# Fitting a minibinder to a bacterial lipocalin-family protein

A phenylalanine sits on a helical stretch of this target, close to a tryptophan and a valine. Nearby loops add more aromatic rings, an arginine and a lysine. The site belongs to a lipocalin/cytosolic fatty-acid binding domain-containing protein from Verrucomicrobiota.

Target sequence: MKSLPTVPKVDVPRYMGKWHEVARLPMFFQRGCVQSTAEYGLKPDGTVSVTNRCQKNGRPKQVRGTATVVDAKTNAVLEVRFNEWFSVFIPRAKKGNYFIVWLAPDYSAAAVGTPNRKCLWVLARQPALPVSTYRKIVEHCRKLGFPVEKLIVEQVQER

Starting binder, a helical design of 65 residues: MNLKNPPKTKKELYELAKKYAKDEEEFAFFRDMINHVFDVMGDELSYEEKLELVLDRIKKIIENH

Co-folded model of the target and the binder:
Amino acid sequence: MKSLPTVPKVDVPRYMGKWHEVARLPMFFQRGCVQSTAEYGLKPDGTVSVTNRCQKNGRPKQVRGTATVVDAKTNAVLEVRFNEWFSVFIPRAKKGNYFIVWLAPDYSAAAVGTPNRKCLWVLARQPALPVSTYRKIVEHCRKLGFPVEKLIVEQVQER
Amino acid sequence: MNLKNPPKTKKELYELAKKYAKDEEEFAFFRDMINHVFDVMGDELSYEEKLELVLDRIKKIIENH
Repeated sequence: MKSLPTVPKVDVPRYMGKWHEVARLPMFFQRGCVQSTAEYGLKPDGTVSVTNRCQKNGRPKQVRGTATVVDAKTNAVLEVRFNEWFSVFIPRAKKGNYFIVWLAPDYSAAAVGTPNRKCLWVLARQPALPVSTYRKIVEHCRKLGFPVEKLIVEQVQER
Repeated sequence: MNLKNPPKTKKELYELAKKYAKDEEEFAFFRDMINHVFDVMGDELSYEEKLELVLDRIKKIIENH
């Protein structure tokens, strides 16, 4: 499988903050999770704090991790790690496991995948994403080789 | 759970998962975990390492029943 192209450049401080998960490819350790969010914070040492939250069976769940930028030319490739039992189930890759493959110019929406195209998340600053933007993201990811027909979609607004 | 004859194939993992899951939801979780390890994780893990990875997690879950 060939390298996964990313967006050409990411402003890391601007990418930080809260993202809502609008869609994902199925992940067994996210089974039953709804209203998923990821929050990123830039630390003084240059690493990124990661806090992922969801509701599972009516209960809030939270996990914490750390990310580092591994491609300084683009800032679009990170390595994310968690101190959790499921960490051993996250695919390992020499060049990172978090590839920003689509990013709106205003940083309102993003798509993040793994190089083997088996994992994909569609993220938005708001809990819902306009359907027109969602379709653009999905078509882009389809062209990159992601199995977009398998996406679990949580919230996409008409118009 | 302590197995004298650990599962040697993906099929035997499915059979073990079905036997020890406490309900349908737990079996679905085990099935999805097996599929993830064999379909999503890369070739840097051997077949045997993939079996052990799944089995270790199933054992921990069953021990907490």

Every structure and binding effect here is a computed best guess, and none was measured.

That phenylalanine was the target's F89. At the start, the binder laid its second helix across target F28, W85 and F89, with two acidic residues reaching target R31 and further contacts coming from its third helix. In each round, a script mutated the best binder so far, called the template.

## Round 1: M41H

Binder M41 lay in the loop after helix 2, against target F89. The predicted verdict on M41H was reduced binding. The variant had no reliable docked position, perhaps because a stiff, polar ring was a poor substitute for flexible, oily methionine. M41 stayed.

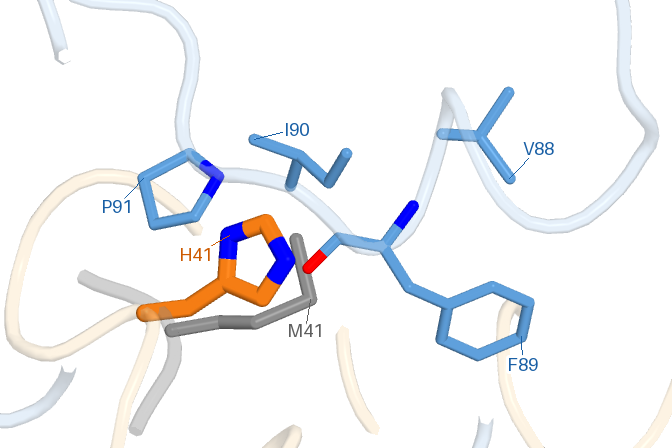
Binder mutation M41H near target V88, F89, I90 and P91, with the old side chain in gray, the new one in orange and the target in blue. Throughout, dashed lines are the polar contacts of just the one model drawn; some don't hold up in repeat predictions, and the text doesn't count them.

## Round 2: V54A

Binder V54, in helix 3, made no consistent contact with the target. When it came to V54A, predicted binding got better, and the variant became the template.

Alanine made no steady contact either. Elsewhere, binder H36 gained target M27 and binder V40 gained target P91, while binder L53 let go of target V88. The effect was presumably indirect, with a smaller, helix-friendly residue letting the binder settle differently.

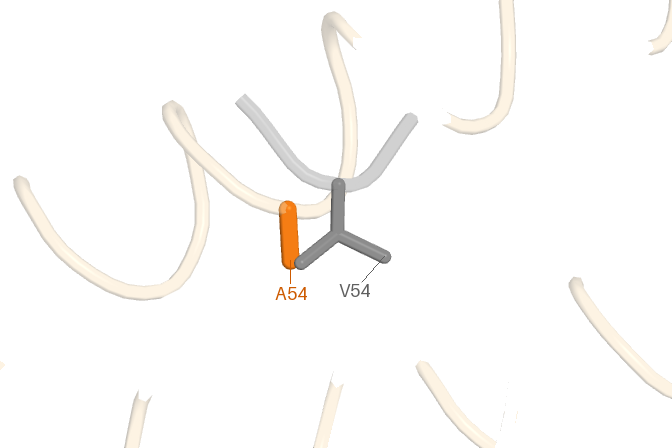
Binder mutation V54A, with no target residue close enough to draw.

## Round 3: M33F

Binder M33, in helix 2, rested on target F28 and F89. For the M33F variant, modelled binding deteriorated sharply. No convincing complex emerged, so the mutation was dropped. A rigid ring may have been hard to accommodate in this template.

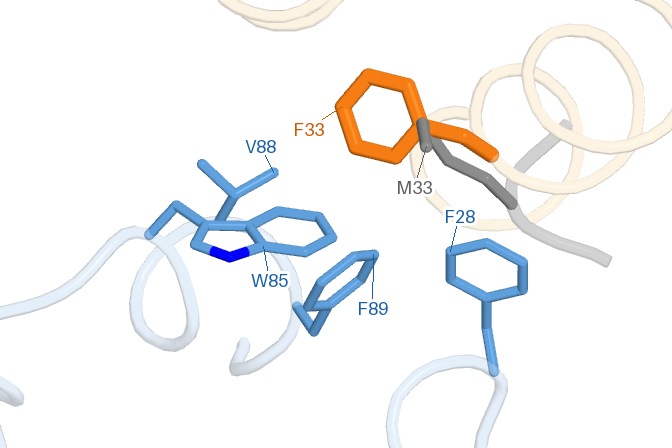
Binder mutation M33F among target F28, W85, V88 and F89.

## Round 4: A28G+M41H

Binder A28, in helix 2, only grazed target R31, while M41 leaned on target F89. The computed verdict was greatly reduced binding, with no dependable pose, and neither mutation was kept. M41H had already hurt alone, so this said little about the glycine.

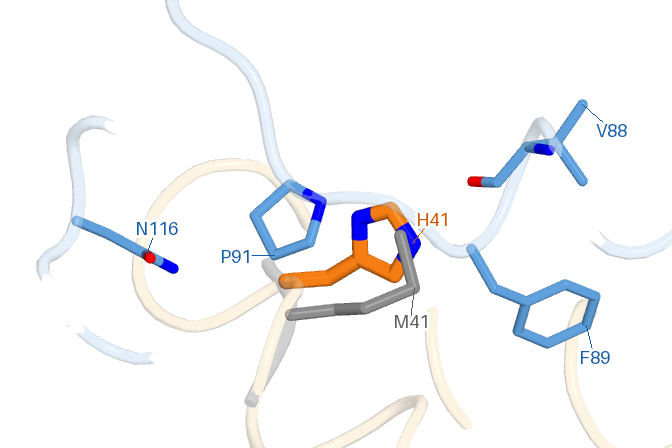
Binder mutation M41H, overlaid on the template's pose, near target V88, F89, P91 and N116.

## Round 5: H36L

Binder H36, in helix 2, touched target M27, F28 and F89 and hydrogen-bonded to the backbone of that F89. With H36L, predicted binding got much worse, and the placement became uncertain. Leucine could offer an oily surface but no side-chain hydrogen bond, which likely mattered here. The template kept its histidine.

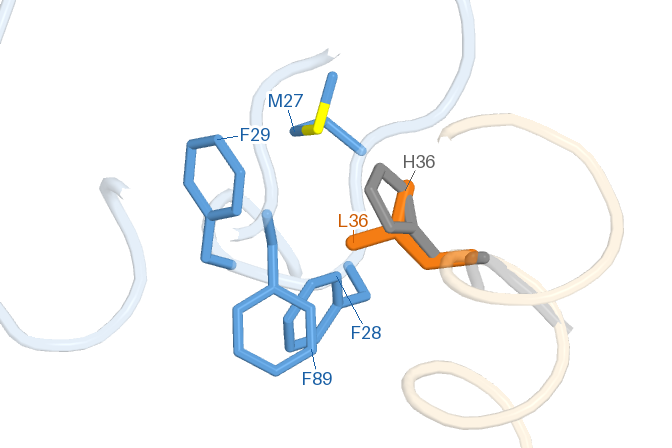
Binder mutation H36L, overlaid on the template's pose, near target M27, F28, F29 and F89.

## Round 6: M41Y

This round put tyrosine in place of binder M41, the loop residue beside target F89. For this variant, binding was expected to deteriorate badly, and no clear docking was found. Two different rings had now fared poorly here, suggesting that the spot suited a slender, flexible chain. M41 remained.

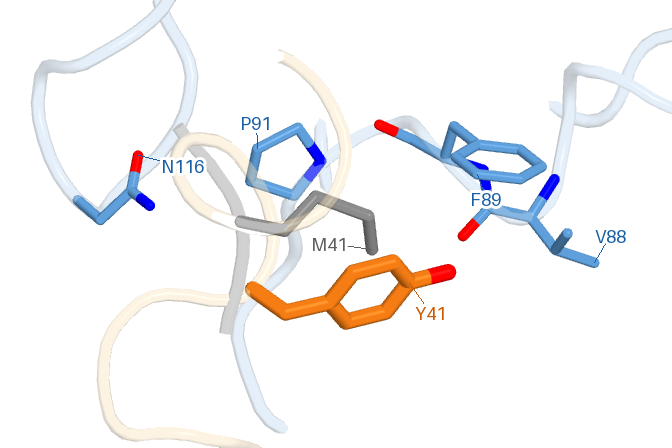
Binder mutation M41Y, overlaid on the template's pose, near target V88, F89, P91 and N116.

## Round 7: A28G+M33F

Binder A28 brushed target R31, and M33 lay against target F28 and F89. The predicted verdict on the pair was greatly improved binding, and both mutations entered the template.

Binder G28 still hardly met target R31, but F33 now touched target W85 as well as F28 and F89, joining three aromatic rings. M33F alone had done badly on the same template, so its benefit depended on the glycine. Glycine may have given the helix enough slack to seat the ring, though the contacts did not show how.

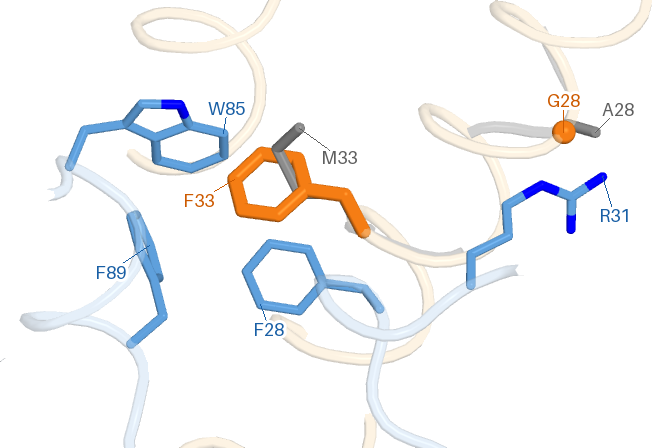
Binder mutations A28G+M33F with target F28, R31, W85 and F89.

## Round 8: D32Q+R57I

Binder D32, in helix 2, touched target F28 and formed a salt bridge with target R31. Binder R57, in helix 3, lay on target W85. With both replaced, modelled binding got far worse and the pose was unreliable. Glutamine removed the charge facing target R31 and isoleucine shortened the reach toward W85, so either could have been responsible. Both were discarded.

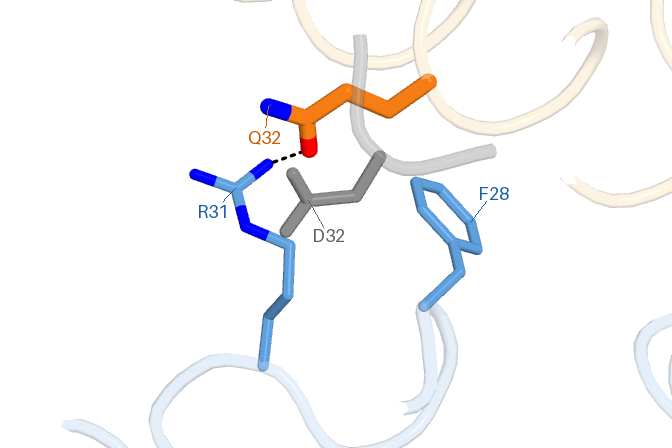
Binder mutation D32Q beside target F28 and R31.

## Round 9: V40L+R57I

Binder V40, in helix 2, nestled against target P91 and K118 and shared a backbone hydrogen bond with target N116. Binder R57 covered target W85. For this variant, predicted binding deteriorated steeply, leaving no trustworthy complex. The blame could not be divided between these two distant positions, and the template stood.

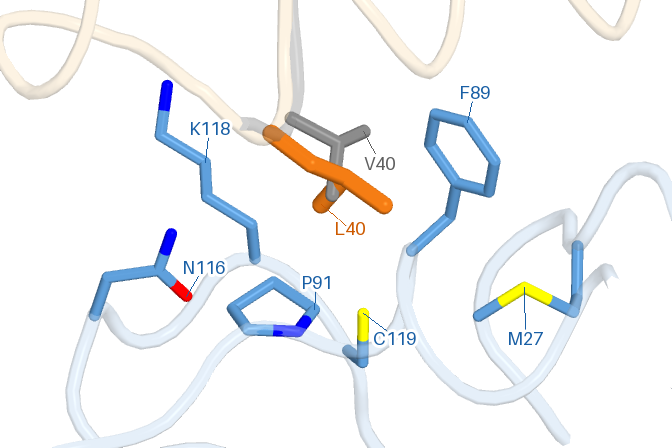
Binder mutation V40L, overlaid on the template's pose, near target M27, F89, P91, N116, K118 and C119.

## Round 10: D32E+R57Y

Binder D32 paired with target R31 and touched F28, while binder R57 rested on target W85. The computed verdict was much weaker binding, without a settled pose. Keeping an acid at position 32 and offering the tryptophan an aromatic partner was not enough, and the pair was set aside.

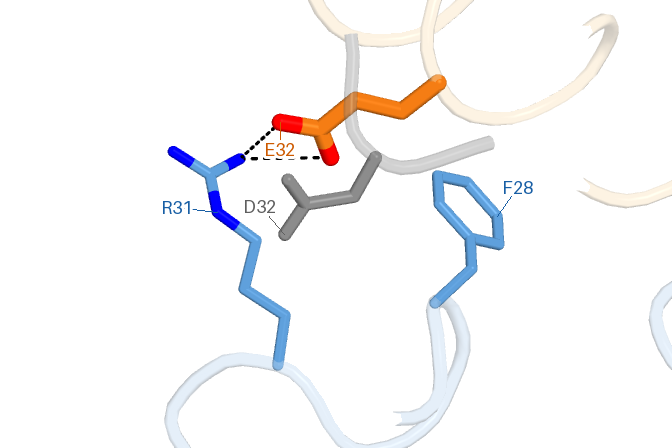
Binder mutation D32E beside target F28 and R31.

## Round 11: R57V

Here binder R57, the neighbor of target W85, changed alone. When it came to R57V, predicted binding got much worse and the docking was uncertain, so arginine stayed.

Arginine can lay its long chain along a tryptophan ring while keeping its charged tip in water. Short, branched valine cannot, and it also favors helices less. Losing arginine might likewise have accounted for rounds 8 to 10.

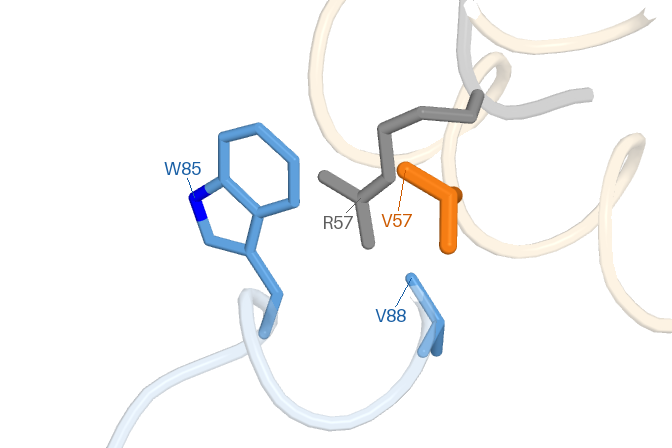
Binder mutation R57V near target W85 and V88.

## Round 12: L53I

Binder L53, in helix 3, pressed against target F89. For the L53I variant, modelled binding improved, making it the new template. Isoleucine touched the same target residue, so the contacts alone did not explain the gain. Moving the branch closer to the backbone may have made a neater fit.

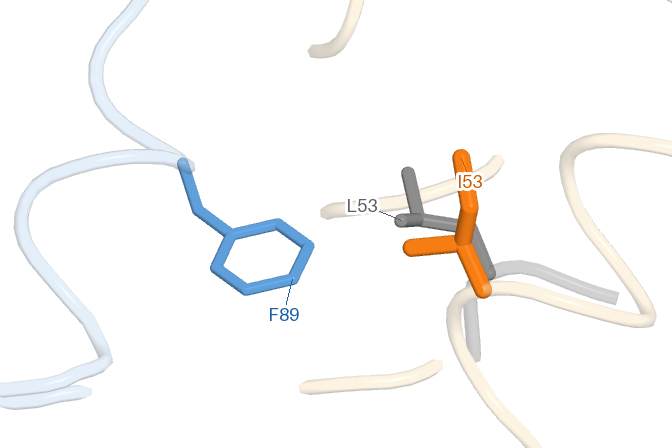
Binder mutation L53I beside target F89.

## Round 13: F29I+F33K

Binder F29, in helix 2, lay on target F28 and W85, and binder F33 touched both of those plus target F89. The predicted verdict was severely reduced binding, with no credible pose. The pair removed two rings and brought a charge to an oily patch, either of which could have been costly. Both phenylalanines stayed.

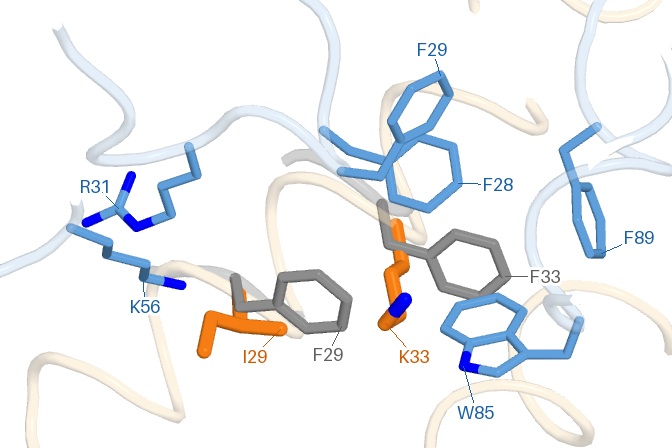
Binder mutations F29I+F33K, overlaid on the template's pose, near target F28, F29, R31, K56, W85 and F89.

## Round 14: F33V

Binder F33 bridged target F28, W85 and F89. With valine there, computed binding got far worse, and the mutation was dropped.

V33 still touched target F28 and F89 but missed W85. Binder H36 and R57 picked up packing against target F89, but H36 lost target M27, binder V40 lost target P91, and binder E25 lost its salt bridge to target R31. Valine was probably too small to fill the aromatic cluster, letting the interface shift.

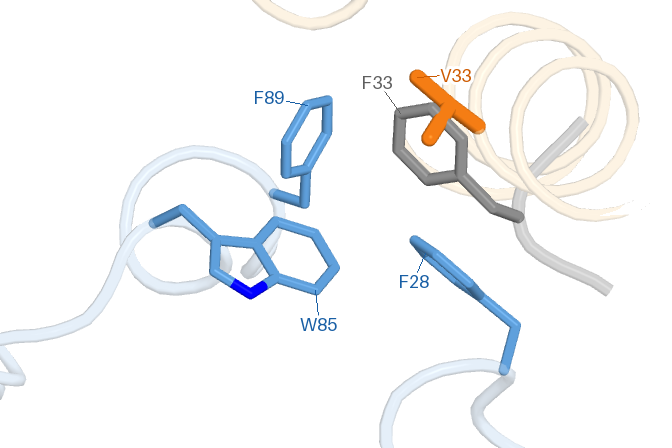
Binder mutation F33V among target F28, W85 and F89.

## Round 15: E25D

Binder E25, in helix 2, formed a salt bridge with target R31. For the E25D variant, predicted binding persisted about unchanged. The shorter acid kept the bridge, suggesting some leeway in length here. With nothing gained, the template retained E25.

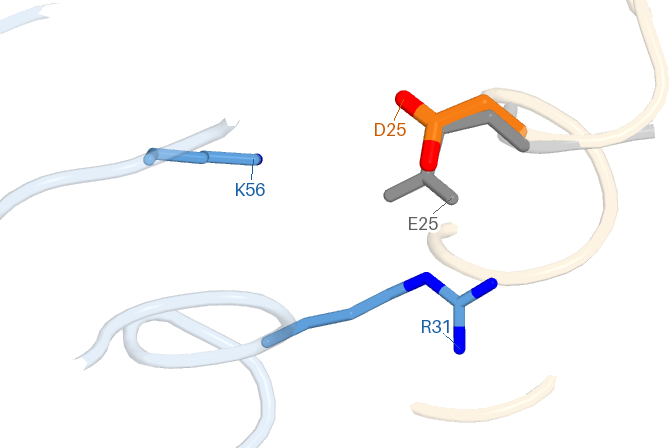
Binder mutation E25D near target R31 and K56.

## Round 16: V40L

Binder V40 sat against target P91 and K118, with a backbone hydrogen bond to target N116. The modelled verdict on V40L alone was greatly reduced binding, so valine stayed.

Leucine kept the hydrogen bond and the K118 contact but lost P91, and binder H36 parted from target M27. The longer side chain may have nudged this end of the helix away from the target's loops.

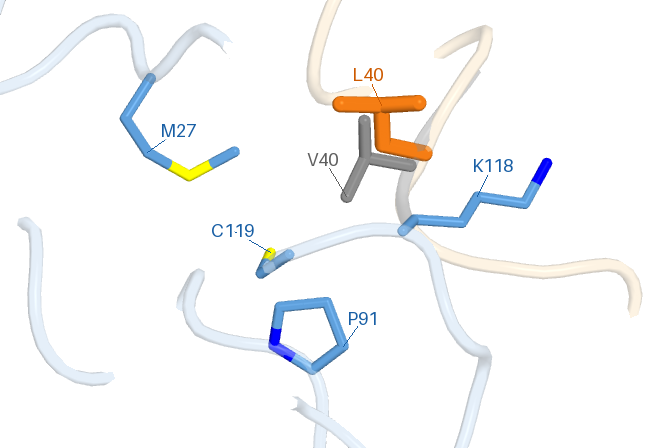
Binder mutation V40L near target M27, P91, K118 and C119.

## Round 17: D32E+R57L

Binder D32 met target F28 and R31, and binder R57 lay along target W85. When it came to this pair, predicted binding got much worse, with no well-defined complex, and neither mutation was adopted. Every variant lacking R57 had fared badly, so the effect of the longer acid remained unknown.

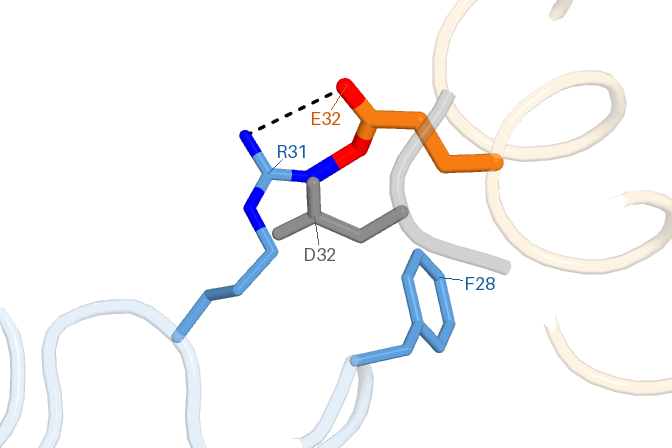
Binder mutation D32E beside target F28 and R31.

## What this target wants

The best design came from round 12 and carried A28G+M33F+L53I+V54A. Its interface was confidently modelled, and its predicted binding was far better than the starting binder's.

Final sequence: MNLKNPPKTKKELYELAKKYAKDEEEFGFFRDFINHVFDVMGDELSYEEKLEIALDRIKKIIENH

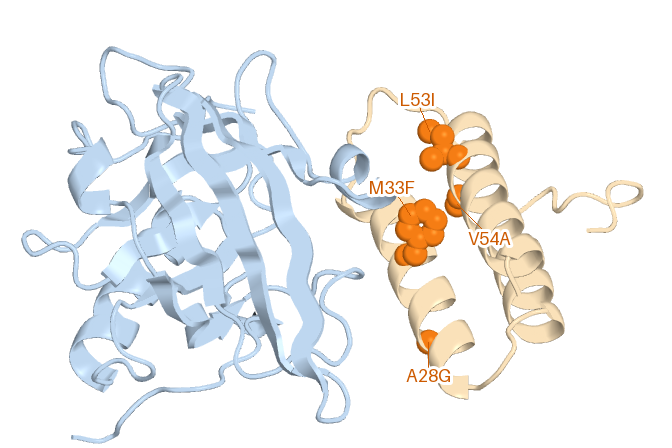
The final complex, with the target in pale blue, the binder in pale orange and the side chains that differ from the start as orange spheres.

The predictions favored thorough coverage of target F28, W85 and F89. Binder F33 touched all three, but helped only when accompanied by G28. Binder F29 added a second ring against target F28 and W85, while binder V37, M41 and I53 surrounded target F89 with nonaromatic, oily side chains. Away from the contact surface, alanine was preferred to valine at binder position 54.

Around that patch, the models favored binder H36 for its hydrogen bond to the target backbone, compact V40 beside target P91 and K118, and long R57 over target W85. Binder acids at 25 and 32 paired with target R31. Either acid served at 25, whereas D32 was never changed alone.

The binder changes to avoid, according to the predictions, were histidine or tyrosine at 41, leucine at 36 or 40, and valine at 33 or 57. An oily site did not make every oily side chain welcome, and size, shape and neighboring residues all appeared to matter.